An aspartate on a helix of Ribonuclease Z from Flavobacteriia sits at the heart of this binding site, ringed by a nanobody's CDR2 loop. Nonpolar side chains and more acidic groups continue along the helix, with target loops nearby.

The target sequence, possibly a single domain: MIIEKTDIATVIRNEKLSILDFFSNFSKNYAKFKNENLILDFSKSKGVDKENILLFLPIVKQHKNNGRSIVIILNEIEADNFPDEIIVVPTLVEGIDIIEMENIERDLGF

The starting nanobody: QVQLVESGGGLVQAGGSLRLSCAASGRTFSSYVMAWFRQAPGKEREFVAAVTLLGRTKYADSVKGRFTISRDNAKNTVFLQMNSLKPEDTAVYYCAAFSLRSGGTTLESVDYWGQGTQVTVSS

Numbering is sequential along each chain, rather than by an antibody scheme. All structures and binding effects here are computed, and only experiments could confirm them.

That aspartate is the target's Asp97. Further along, the binder's framework residues Phe37 and Phe47 rest against target Leu108, while CDR3 reaches target Asp7 and Ile8. Each step makes substitutions in the parent, the best design so far.

## Step 1: Positions 56 and 102

Q: What do R56F in CDR2 and S102N in CDR3 do?

A: The pair is predicted to be harmful. The binder's Arg56 forms a salt bridge with target Asp97, which phenylalanine cannot do, and Ser102 hydrogen-bonds to target Asp7, backbone to backbone. The variant has no reliable pose, so blaming the lost charge is an inference.

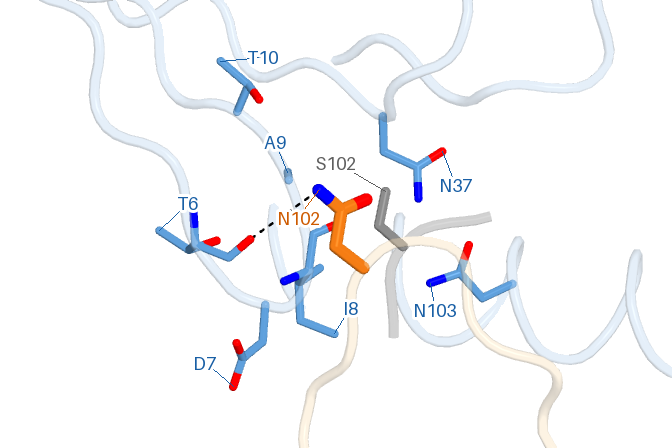
S102N near target Asp7 and Ile8, with the old side chain gray, the new one orange and target residues blue. In every panel, a dashed line is a polar contact in that particular model; only those that persist from model to model count as bonds in the text.

## Step 2: Positions 54, 103 and 104

Q: How does L54I in CDR2 fare with G103Y and G104L in CDR3?

A: The modelled interface deteriorates sharply. The binder's Leu54 lies against target Val93, Glu94 and Asp97, while both glycines only graze the target. No dependable pose emerges. Isoleucine's branching may fit poorly, or the loop may need glycine's flexibility.

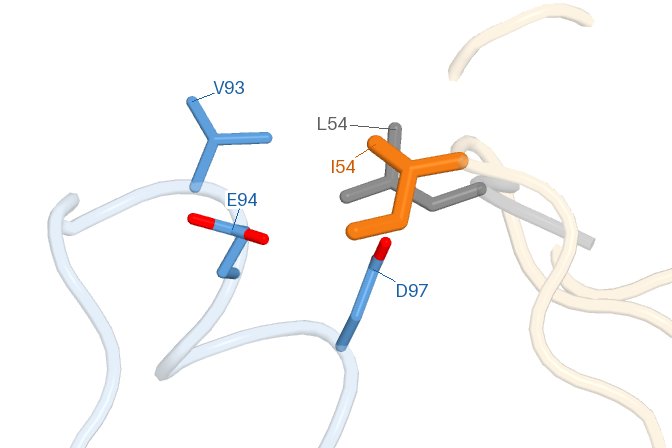
L54I beside target Val93, Glu94 and Asp97.

## Step 3: Positions 31 and 56

Q: What follows from S31R in CDR1 and R56D?

A: The predicted effect is strongly negative. The binder's Ser31 only brushes target Glu100, whereas Arg56 pairs with target Asp97. An aspartate at 56 would turn attraction into repulsion, a plausible cause, though the variant's placement is uncertain.

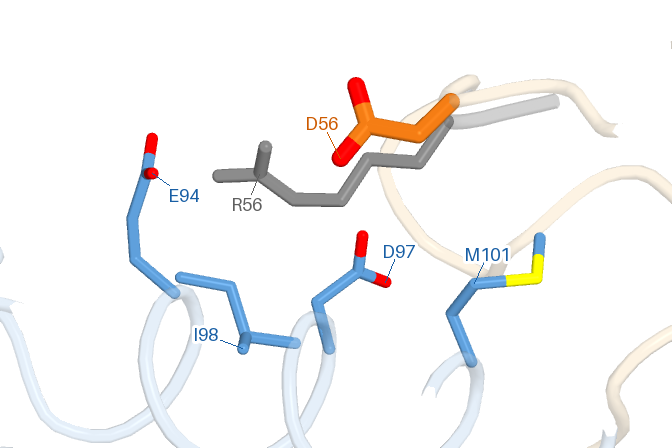
R56D, overlaid on the parent's pose, near target Asp97 and Ile98.

## Step 4: Positions 32 and 52

Q: What happens with Y32F in CDR1 and T52S in CDR2?

A: The modelled interface improves, and this becomes the parent. Ser52 keeps threonine's hydrogen bond to target Asp97 and its contact with target Met101, but no longer packs against the aspartate. Met101 also trades the binder's Lys58 for Val33. Neither aromatic at 32 makes steady contact, so the source of the gain is unclear.

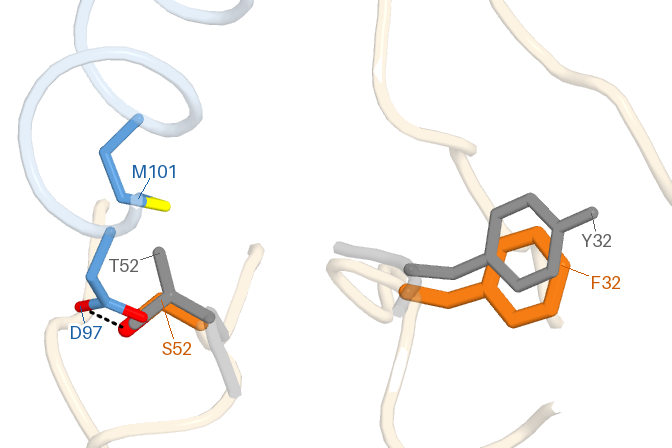
T52S and Y32F, with target Asp97 and Met101.

## Step 5: Positions 101 and 105

Q: How do R101Y and T105V, both in CDR3, compare with the parent?

A: They are predicted to be harmful. Val105 gains packing and a backbone hydrogen bond with target Asp107, but Tyr101 loses arginine's backbone bond to target Asn103. The binder's Ser102 also lets go of target Asp7, and Val33 of target Glu100 and Met101. The losses seem to outweigh the local gain.

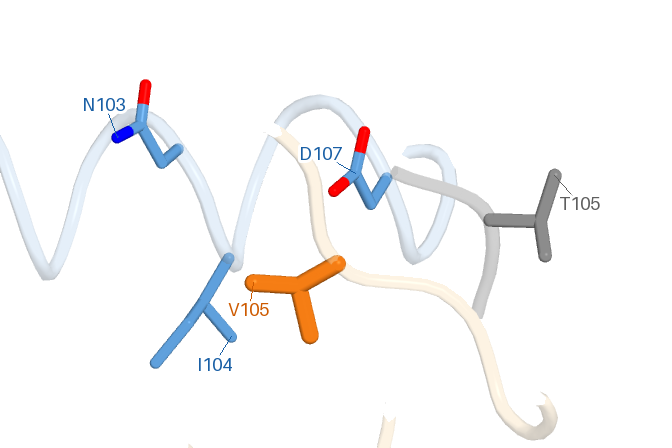
T105V near target Asn103, Ile104 and Asp107, with the old binder overlaid on the new pose.

## Step 6: Positions 54 and 106

Q: What about L54G with T106Q in CDR3?

A: The predicted effect is heavily negative, with no trustworthy pose. Glycine removes the side chain that covers target Val93 and Glu94. Since the binder's Thr106 hardly meets target Asp107, lost leucine packing is the likelier explanation.

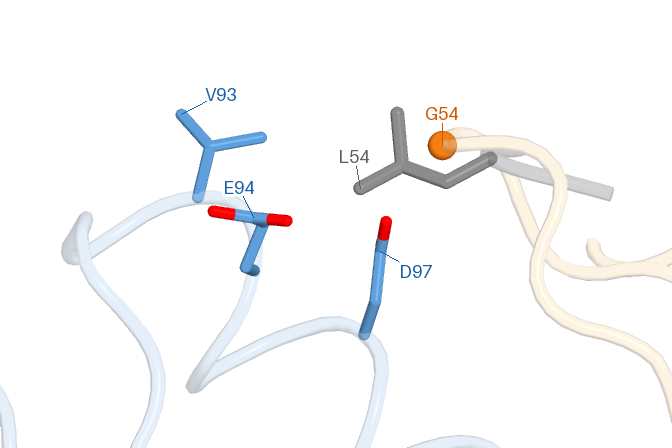
L54G beside target Val93, Glu94 and Asp97.

## Step 7: Positions 52 and 101

Q: What does S52T do alongside R101Y?

A: The modelled interface deteriorates badly, and the pose is unresolved. Threonine at 52 bonded to target Asp97 in the starting design, so suspicion falls on replacing the binder's Arg101, whose backbone holds target Asn103. Neither substitution is tested alone, however.

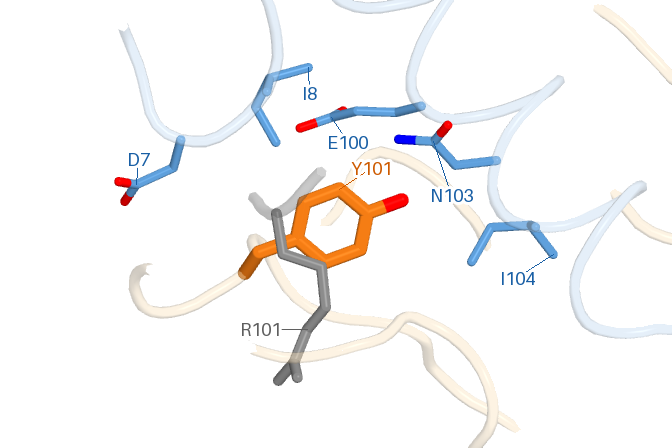
R101Y near target Glu100, Asn103 and Ile104.

## Step 8: Positions 52 and 98

Q: What comes of S52Y with F98W in CDR3?

A: The pair is predicted to be very harmful. The binder's Ser52 sits against target Asp97 and Met101, and Phe98 against target Ile104. Both replacements are larger and may crowd the helix, though no clear pose is available to show it.

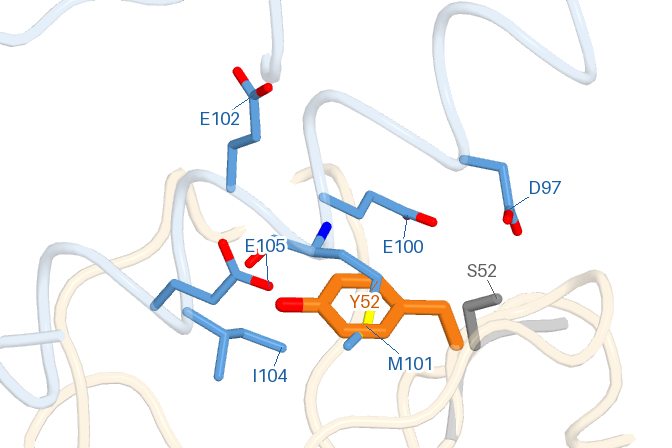
S52Y, overlaid on the parent's pose, near target Asp97 and Met101.

## Step 9: Positions 53, 54 and 103

Q: How do L53D and L54N in CDR2 combine with G103L?

A: The predicted effect is strongly negative, and the binder finds no settled position. Both original leucines hydrogen-bond to target Asp97 through their backbones. The variant brings negative charge toward that acid, makes position 54 polar and stiffens a lightly touching part of CDR3. Any of these could hurt.

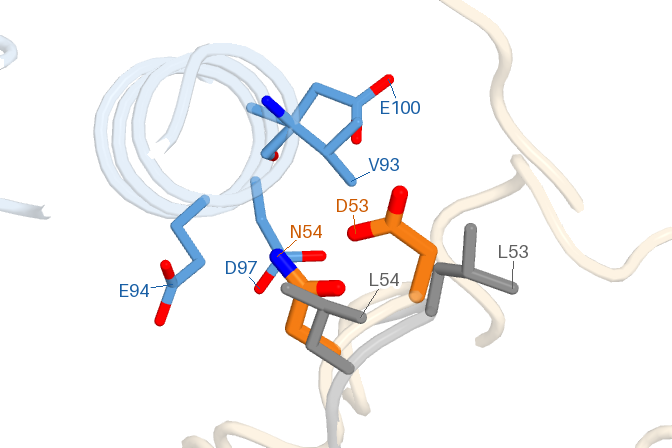
L54N and L53D, overlaid on the parent's pose, near target Glu94, Asp97 and Glu100.

## Step 10: Positions 59 and 98

Q: What is the effect of Y59H in CDR2 with F98Y?

A: They are predicted to be harmless but no real help, so the parent stays. Tyr98 rests on target Ile104 as phenylalanine did, apparently with room for its hydroxyl. His59 gives up only a faint contact with target Phe110.

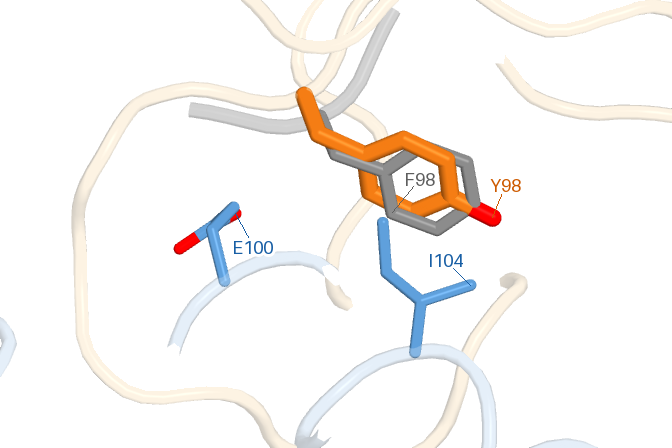
F98Y beside target Glu100 and Ile104.

## Step 11: Positions 33, 54 and 98

Q: Where does V33W in CDR1 lead, together with L54Y and F98V?

A: The modelled interface deteriorates severely, leaving no credible pose. The binder's Val33 nestles against target Glu100, Met101 and Ile104, where tryptophan may not fit. Tyrosine also enlarges position 54, while valine at 98 may fall short of target Ile104.

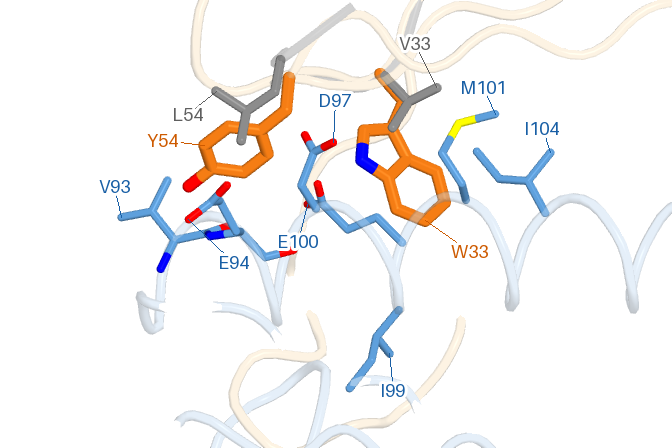
V33W and L54Y, overlaid on the parent's pose, near target Val93, Asp97, Met101 and Ile104.

## Step 12: Positions 52, 102 and 104

Q: What do S52M, S102F and G104A do together?

A: They are predicted to be highly harmful. Methionine lacks the hydroxyl that bonds to target Asp97, phenylalanine adds bulk where the binder meets target Asp7 and Ile8, and alanine restricts a glycine near target Asp107. With the pose uncertain, these remain possible causes.

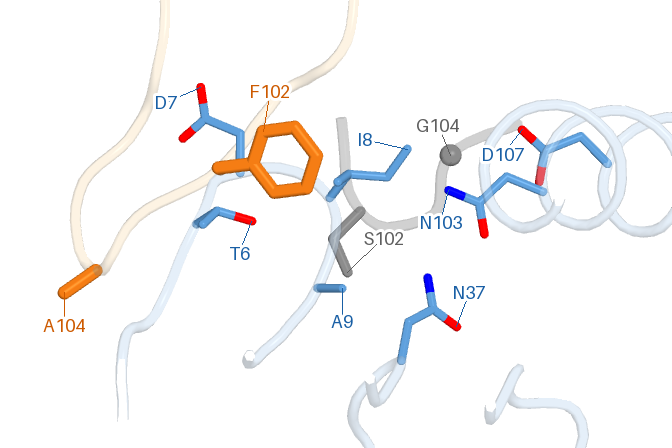
S102F and G104A, overlaid on the parent's pose, near target Asp7, Ile8 and Asp107.

## Step 13: Positions 52, 53 and 100

Q: How does S52T fare with L53R and, in CDR3, L100Y?

A: The predicted effect is markedly negative, without a reliable pose. The binder's Leu53 holds target Asp97 by its backbone, and Leu100 leans on target Glu100. Arginine might seem suited to this acidic surface, but it or the tyrosine may be hard to accommodate.

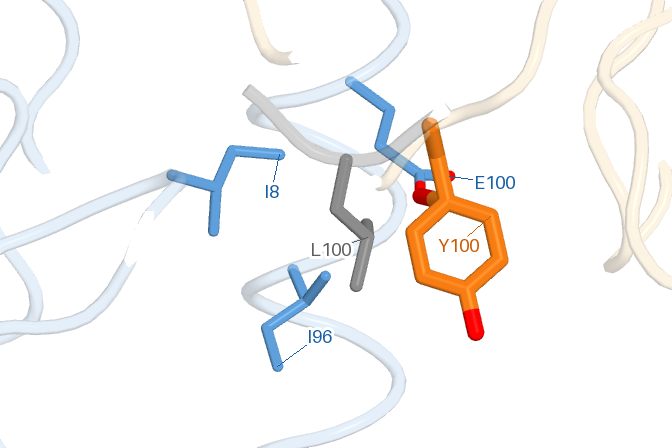
L100Y near target Ile8, Ile96 and Glu100.

## Step 14: Positions 52, 98 and 102

Q: What happens when S52T joins F98P and S102E?

A: The modelled interface improves greatly, giving a new parent with a shifted pose. Thr52 keeps the hydrogen bond to target Asp97 and packs against it again, while the binder's Arg56 and Lys58 gain contact with target Met101 as Val33 loses it.

Pro98 gives up phenylalanine's contact with target Ile104. Glu102 only skims target Asp7, whose backbone bond passes to the binder's Gly103. Proline may reshape CDR3 favorably, but no single substitution can take the credit.

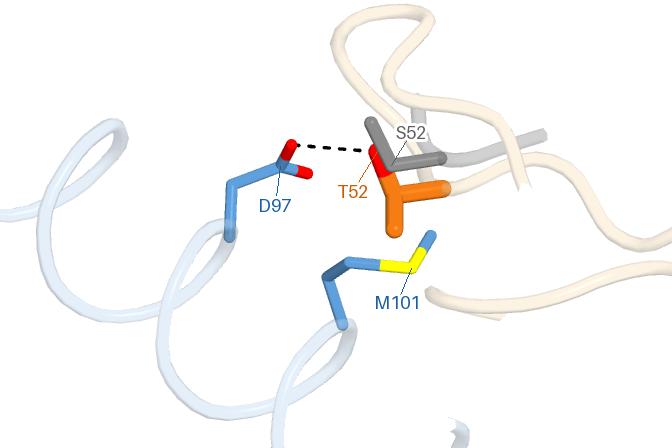
S52T beside target Asp97 and Met101.

## Step 15: Positions 53 and 103

Q: What do L53F and G103D do to this parent?

A: They are predicted to be very harmful, and the pose moves. Phe53 retains the backbone bond to target Asp97. Asp103, however, loses glycine's backbone bonds to target Asp7, Asn37 and Asn103, and the binder's Gly104 releases Asp7 too. New contacts with target Ile104, Leu108 and Phe110 do not compensate. An acidic side chain probably suits this spot near Asp7 poorly.

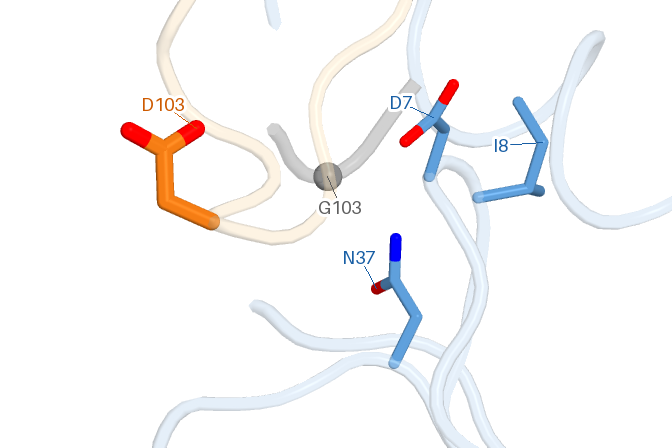
G103D near target Asp7, Ile8 and Asn37.

## Step 16: Positions 32, 52 and 54

Q: What results from F32V, T52L and L54F?

A: The modelled interface deteriorates steeply, with no convincing pose. In this parent, the binder's Phe32 lies against target Ile8, Ile96 and Glu100, a patch valine would probably cover less well. Leucine at 52 cannot make the side-chain bond to target Asp97, and phenylalanine changes the shape offered to target Val93.

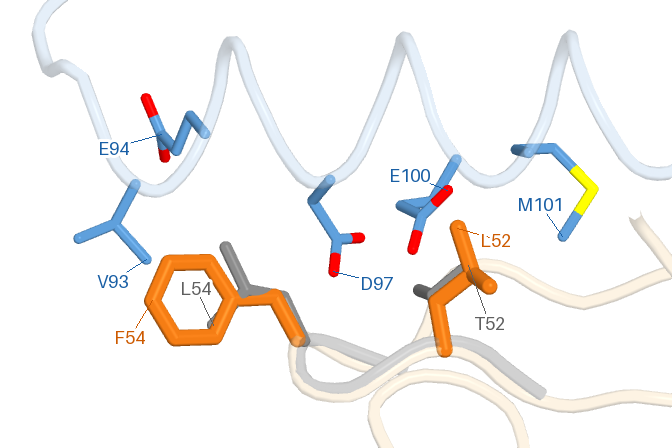
L54F and T52L, overlaid on the parent's pose, near target Val93, Asp97 and Met101.

## What the target wants

The best design comes from step 14 and differs from the start by Y32F, F98P and S102E, with position 52 back to threonine. Its predicted interface is far better than the original, though only moderately confident.

Its sequence: QVQLVESGGGLVQAGGSLRLSCAASGRTFSSFVMAWFRQAPGKEREFVAAVTLLGRTKYADSVKGRFTISRDNAKNTVFLQMNSLKPEDTAVYYCAAPSLREGGTTLESVDYWGQGTQVTVSS

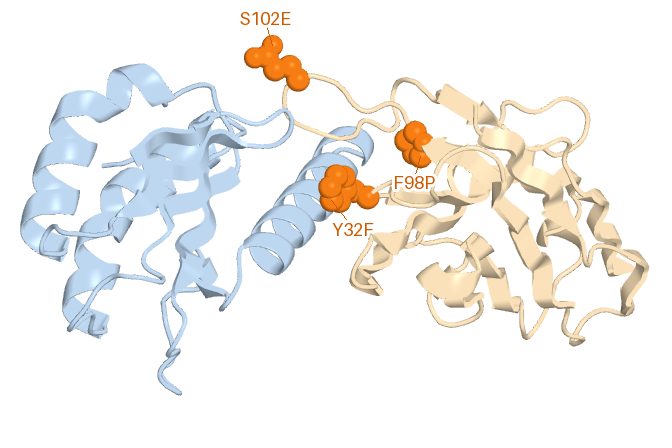
The final complex, target pale blue and binder pale orange, with side chains that differ from the start as orange spheres.

The predictions favor a CDR2 built around target Asp97: a small hydroxyl side chain at 52, backbone hydrogen bonds from 53 and 54, and arginine at 56 for the salt bridge. Leucine at 54 covers target Val93, and every variant replacing it fares worse, though always with other substitutions.

Nearby, the modelled binder uses Phe32 against target Ile8 and Ile96, a compact Val33 against target Ile104, Lys58 against target Met101 and Glu105, and Phe47 against target Leu108.

In CDR3, the predictions favor the loop containing Pro98 and Glu102, with glycines at 103 and 104 offering their backbones to target Asp7. The binder's Thr105 bonds to target Glu100, and its Thr106 and Leu107 to target Asp107, although its Glu108 leaves a like charge near that aspartate.

They argue against bulk at 33 and 52, acids at 53, 56 and 103, and replacing the CDR3 glycines. Because substitutions always come in groups here, each of these cautions is an inference.